Client: The target is a transcriptional regulator: MVGYAGTKETVLARLRRIEGQVRGLHRMVEQDTYCIDVLTQISAATRALEAVALNLLEEHLRHCVHDAITAGGPEAEEKITEAADAIRRLVRS

The starting minibinder is: PEDENETEEEREARRRRERKERRKRRYREFGKRTARDLREAVRERRGDEEEESDEEVEAPLRAMAEGSLEEIIAGLRELGRLVAQ

The two are predicted to dock like this:
């Protein structure tokens, strides 16, 4: 089964949807939409981006950890640690 | 007695709490899926043999599946150490 095609296309589709959300935000500001409504839409886009980020990290961990566990050794630990640090950076903001 | 109508401030506070809870749930679900995927990978490396050290691997996986985000990160680091052996 081609995991690459399913993963990449799914992420791109989600990003395309988020692009629409941002274009909508741009229009809302142009039209002087009430600030609180704009903030609500910003929050929605932020949550959508977080979901994409977690999807990407999950896929990265699966690929990276699977290969690392098969090969073993200190390179495996480095790649898993790098992923953990990426998660920490994502949560911090 | 008054109807239980929320003020605008109370409504905003409730929405903030709800957003925080949804974010926590999202990360918890990520931890559960990641722990499941990693458990499968460890089983492939060890084969189908049941090891007496299942708790050595299960503890970090459990932390990833049930813990806060810091526990997820800690579990990943511990699992990385174990696979480096």

Consultant: All the structures and effects discussed here are predictions from a structural model, plausible but not confirmed by measurement.

Client: What does D37R+V83I do?

Consultant: It is predicted to bind worse than the start, which remains the reference. Binder position 37 in helix 1 reverses charge, and position 83 in helix 3 grows slightly. Neither design docks reliably, so contacts cannot explain the difference.

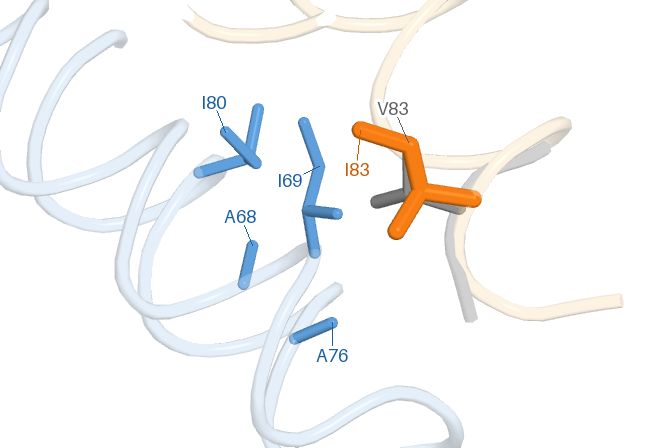
V83I with target Ala68, Ile69, Ala76 and Ile80, showing the old side chain in gray, the new in orange and target residues in blue. Only one of the repeated predictions is pictured each time, with dashes for its possible hydrogen bonds; the text goes by what most predictions agree on, which may be fewer bonds.

Client: And R26F+R33E+G80R?

Consultant: This mutant is inferior by the score. Helix 1 trades two arginines for an aromatic ring and an acid, while a glycine in helix 3 becomes arginine. The binder's placement stays uncertain, as does the cause.

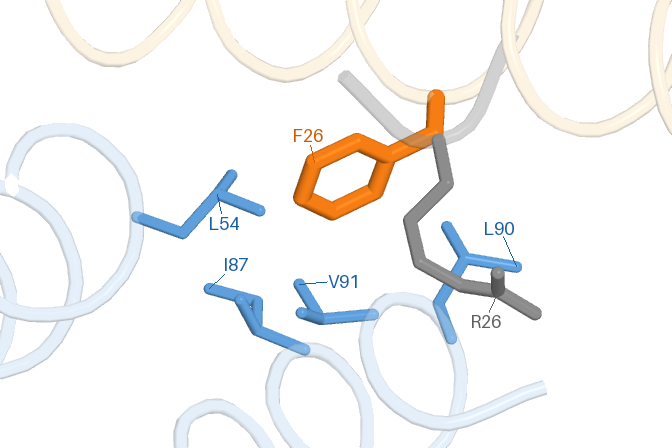
R26F with target Leu54, Ile87, Leu90 and Val91, the old binder overlaid on the new pose.

Client: What about V83T alone?

Consultant: It is expected to reduce affinity. Threonine keeps valine's branched shape but replaces a methyl with a hydroxyl. Losing hydrophobic character may matter, though no dependable pose supports that idea.

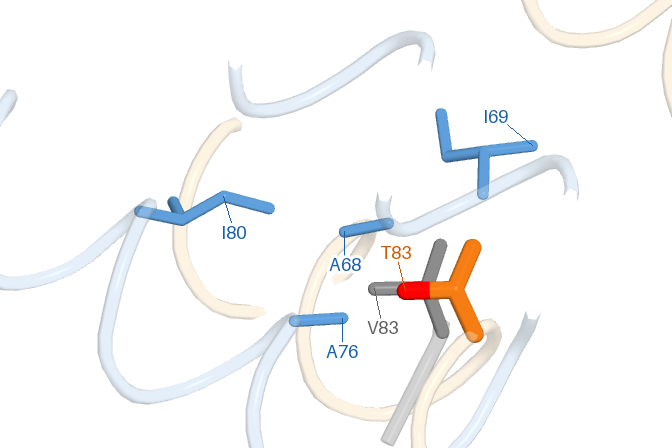
V83T with target Ala68, Ile69, Ala76 and Ile80.

Client: How does R22E+F30R+V42K fare?

Consultant: It is expected to be a weaker binder. In helix 1, one charge reverses and two hydrophobic side chains become positive. Again, the docking is too uncertain to say why this hurts.

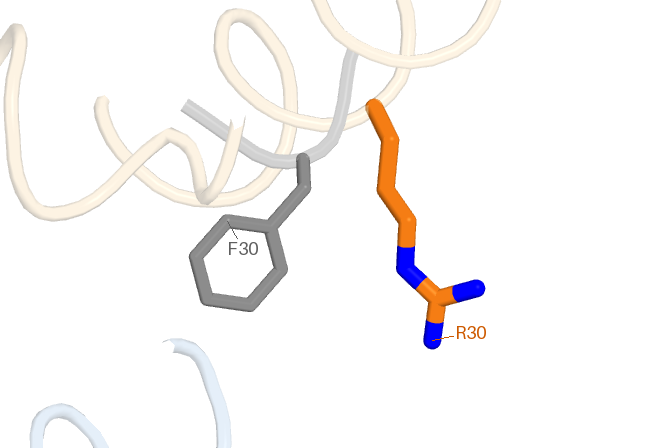
F30R, the old binder overlaid on the new pose, with no target residue close enough to draw.

Client: What happens with E4P+D37N?

Consultant: It is predicted to bind better and becomes the reference. A credible pose now emerges, with binder Asn37 against target Arg62, while the binder's loop residue Pro4 makes no lasting contact. Removing the charge at 37 is the likelier cause, but the two mutations are not separated.

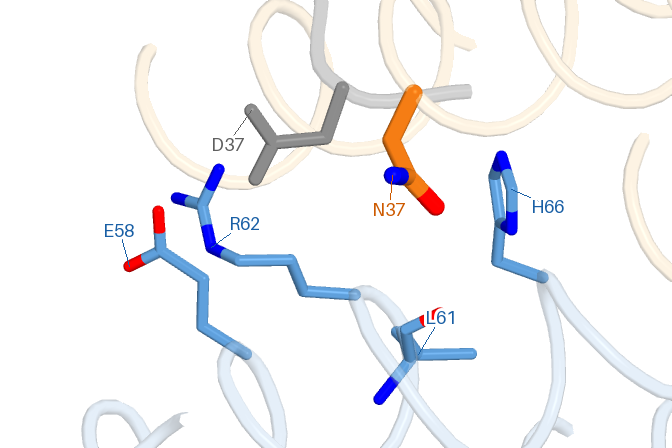
D37N with target Glu58, Leu61, Arg62 and His66.

Client: From there, what about N37E+G80R?

Consultant: Affinity is expected to fall sharply. In the reference, binder Asn37 meets target Arg62, and binder Gly80 grazes target Glu77 and Ile80. The mutant has no reliable placement. Glutamate restores a negative charge at 37, and arginine may crowd the space glycine leaves open.

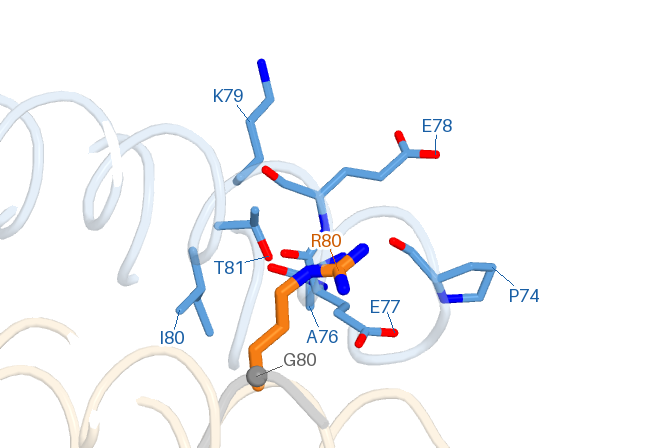
G80R with target Ala76, Glu77, Ile80 and Thr81, the mutant overlaid on the earlier pose.

Client: And R33Q+N37E+A41V?

Consultant: By the score it is far inferior, and the defined pose is lost. Binder Arg33 normally forms a salt bridge with target Glu58, which neutral glutamine cannot reproduce. Binder Ala41 sits against target His66 and Ile69, where branched valine may fit poorly. With an acid at 37 as well, any of the three could contribute.

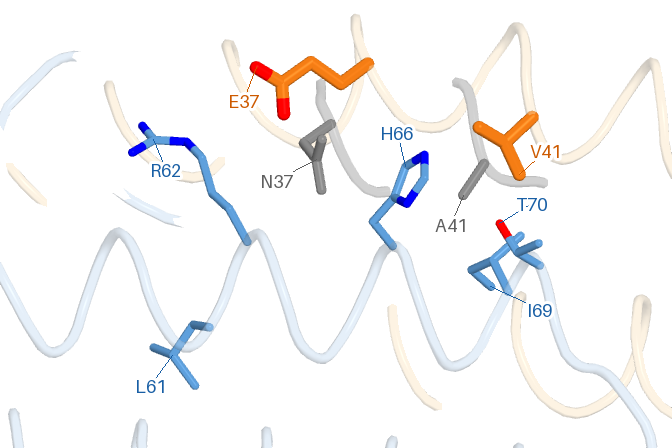
A41V and N37E with target Leu61, Arg62, His66, Ile69 and Thr70.

Client: What does R23Y+R33K+E44F give?

Consultant: It is expected to be a much weaker binder, with no trustworthy docking. Tyrosine cannot keep binder Arg23's salt bridge to target Glu50. Lysine at 33 retains the charge facing target Glu58, but has less reach than arginine. Binder Glu44, which only brushes target His66 and Thr70, becomes a bulky ring. Disrupted charge pairing is one plausible cause.

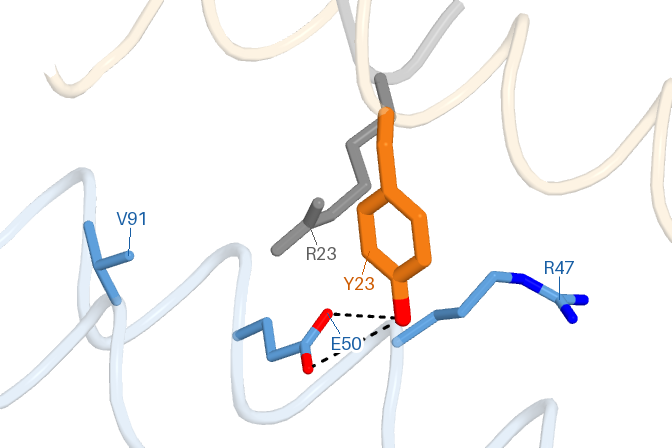
R23Y with target Arg47, Glu50 and Val91.

Client: How about A41I+R45M+L76N?

Consultant: This mutant is predicted to bind far worse. In the reference, binder Ala41 meets target His66 and Ile69, the binder's loop residue Arg45 lies against target Gly72, and binder Leu76 covers target Ile80 and Ala84. No clear pose survives. Polar asparagine seems ill suited to that hydrophobic patch, although the other mutations may also hurt.

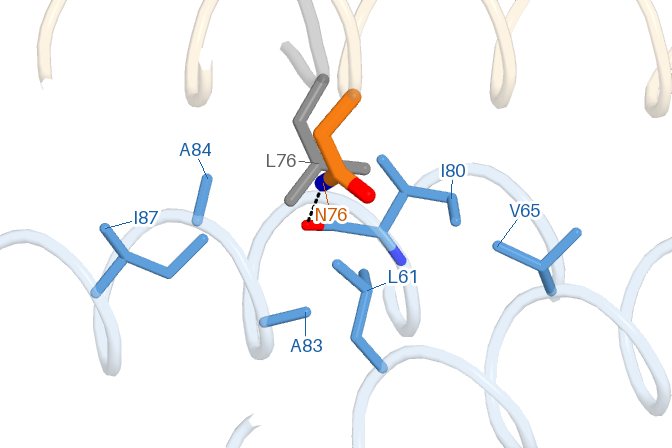
L76N with target Leu61, Val65, Ile80, Ala84 and Ile87.

Client: And L38K+V42L?

Consultant: The pair is expected to reduce affinity greatly. Binder Leu38 rests on target Ile69, which binder Val42 just reaches, whereas the mutant cannot be placed with confidence. A lysine charge beside that hydrophobic residue could be costly, and the larger leucine is not ruled out.

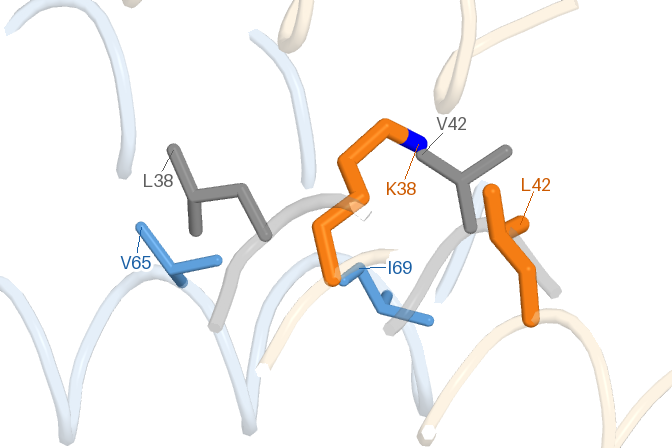
L38K and V42L with target Val65 and Ile69.

Client: What comes of I73F+R77L?

Consultant: It is inferior by the score, and its pose is uncertain. In helix 3 of the reference, Ile73 fits against target Ile87 and Arg88. Binder Arg77 touches target Ala84 and pairs with Asp85, despite lying near the target's positive Arg88. Leucine gives up that salt bridge, and phenylalanine may be the wrong shape at 73.

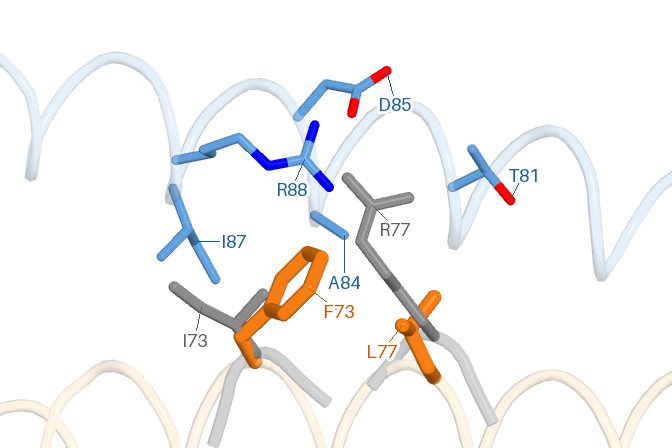
I73F and R77L with target Thr81, Ala84, Asp85, Ile87 and Arg88.

Client: What about A13E+D48G+S68D?

Consultant: It is superior by the score, so all three carry forward. Position 13 is in helix 1 and the others are in loops, and none steadily touches the target before or after. Elsewhere, binder Arg23, Leu38 and Arg45 gain packing with target Val91, Val65 and Ile69, respectively, and binder Arg19 no longer sits near the like charge of target Arg47. Binder Phe30 and Ala41 lose packing with target Leu61 and Ile69. The benefit seems indirect, and the contacts don't reveal its source.

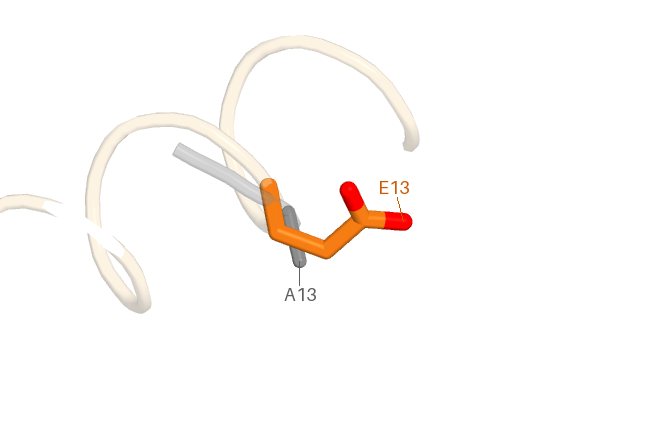
A13E, the old binder overlaid on the new pose, with no target residue near enough to show.

Client: How does Y27N+A41S compare?

Consultant: It is predicted to bind much worse than the new reference. Binder Tyr27 hydrogen-bonds to target Glu50 and lies against that residue, Leu54 and Val91, while asparagine scarcely reaches Val91. Binder Arg23 also loses packing with target Glu50 and Val91, and its hydrogen bond to the Val91 backbone. Position 41 grazes target Ile69 either way, so the missing tyrosine is the likelier cause.

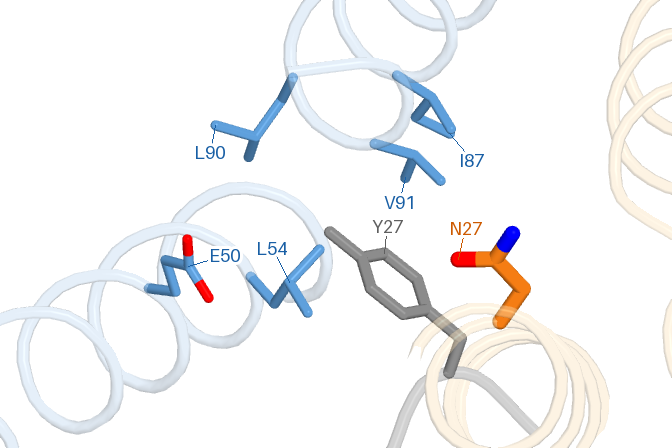
Y27N with target Glu50, Leu54, Ile87, Leu90 and Val91.

Client: And F30L+E70M+I73Y?

Consultant: A weaker binder is expected. Binder Phe30 spans target Leu54, Leu57, Glu58 and Ile87, but leucine keeps only Glu58. Methionine at 70 trades a salt bridge with target Arg88 for contact with Val91. Tyrosine at 73 leaves target Ile87, touches Ala84 and Arg88, and hydrogen-bonds to the latter. Binder Leu38, Ala41 and Leu69 gain packing, while Arg23 loses contacts. The gains may not compensate for uncovering the hydrophobic patch beneath Phe30.

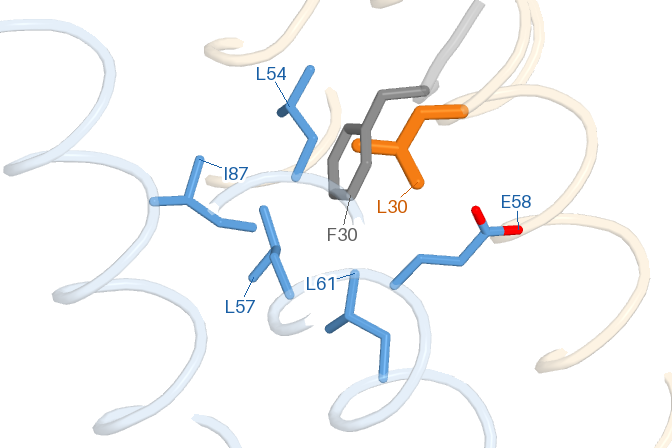
F30L with target Leu54, Leu57, Glu58, Leu61 and Ile87.

Client: What does N37E do by itself?

Consultant: It is expected to reduce affinity severely. Binder Asn37 here hydrogen-bonds to target Glu58 and leans on Arg62, and with glutamate the binder has no dependable pose. Repulsion from target Glu58 is a reasonable inference, consistent with the uncertain docking of the original Asp37 design. This mutation might be enough to explain the earlier losses that include it.

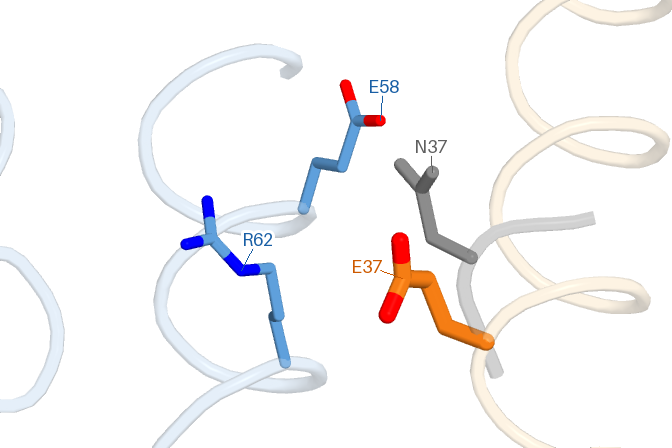
N37E with target Glu58 and Arg62.

Client: And L69A by itself?

Consultant: This mutant is expected to be a stronger binder and becomes the reference. Alanine in helix 3 still contacts target Val91, as leucine does. Binder Phe30 regains target Leu61, and binder Ala41 regains Ile69. In exchange, binder Arg23 and Leu38 lose packing with target Val91 and Val65, and binder Glu70 loses its salt bridge to Arg88. The smaller side chain may let the helices settle more comfortably.

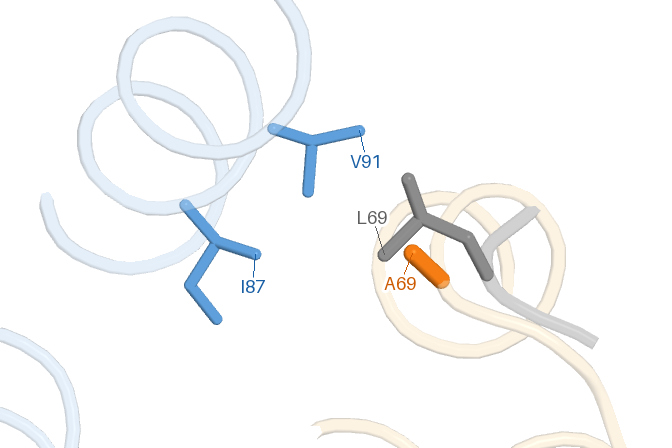
L69A with target Ile87 and Val91.

Client: What about R33Q+G80R?

Consultant: It is far inferior by the score, and the docking becomes unreliable. Glutamine removes the charge that pairs with target Glu58, while arginine adds bulk where binder Gly80 skims target Glu77 and Ile80. The pair is harmful even with binder Asn37 intact, though each mutation's share is unknown.

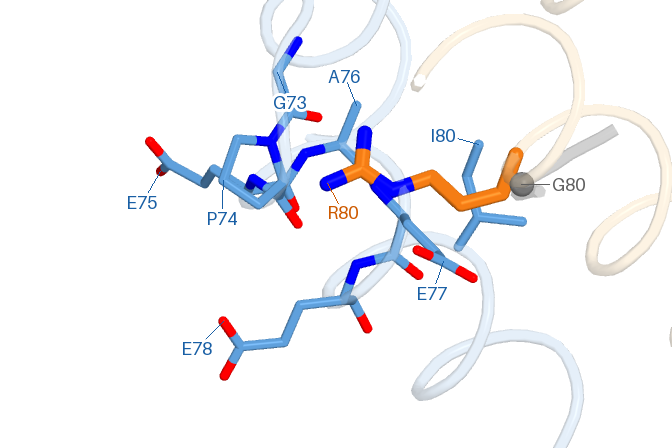
G80R with target Pro74, Ala76, Glu77 and Ile80, the mutant overlaid on the earlier pose.

Client: How does E44N+E50D+R77Y fare?

Consultant: These mutations are expected to enhance affinity, and they are kept. Binder Arg77 pairs with target Asp85 but lies close to the target's Arg88. Tyrosine avoids that repulsion, hydrogen-bonds to Asp85 and rests on target Thr81 and Ala84. Binder position 44 loosens its contact with target Thr70, and binder loop position 50 has no stable contact either way. Binder Asn37 gains a hydrogen bond to target His66, binder Glu40 settles against the same histidine, and binder Arg46 bonds backbone to backbone with target Thr70. Tyr77 is an attractive explanation, but it is not tested alone.

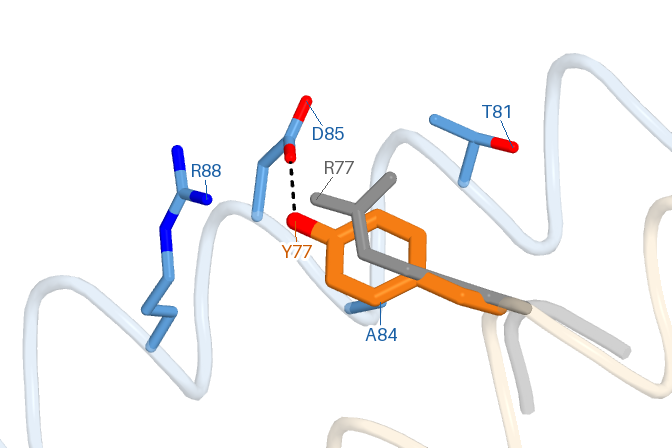
R77Y with target Thr81, Ala84, Asp85 and Arg88.

Client: Which design is best overall?

Consultant: That latest reference, carrying E4P+A13E+D37N+E44N+D48G+E50D+S68D+L69A+R77Y. It is predicted to bind far better than the start, with a confidently modelled interface.

Its sequence is: PEDPNETEEEREERRRRERKERRKRRYREFGKRTARNLREAVRNRRGGEDEESDEEVEAPLRAMAEGDAEEIIAGLYELGRLVAQ

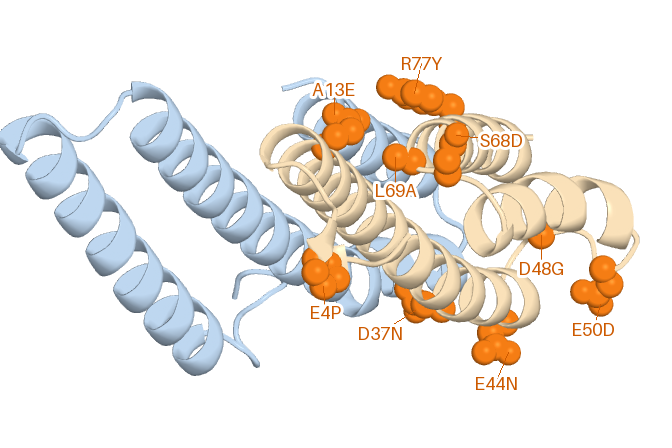
The whole final complex, with the target pale blue, the binder pale orange and side chains that differ from the start as orange spheres.

Client: So what does this target want from a binder?

Consultant: The predictions favor two helices covering its hydrophobic surface, with polar partners along the edges. On binder helix 1, that means aromatic Tyr27 over target Leu54 and Val91, and Phe30 over Leu54, Leu57, Leu61 and Ile87. Binder Arg23 and Arg26 pair with target Glu50, and binder Arg33 with Glu58. Binder position 37 suits a neutral hydrogen-bonding asparagine, while small Ala41 fits against target His66 and Ile69.

On helix 3, they favor small Ala69 by target Val91, aliphatic Ile73 and Leu76 along target Ile80, Ala84 and Ile87, and a residue at 77 that can both pack and hydrogen-bond to target Asp85, as tyrosine does. Binder Glu70 pairs with target Arg92, and hydrophobic Val83 meets target Ala76.

The clearest thing to avoid is an acid at binder position 37. With less certainty, since these mutations come in groups, the predictions also disfavor shrinking the aromatics at 27 and 30, replacing the arginines at 23 and 33, making 38 or 76 polar, and adding bulk at 41 or 80.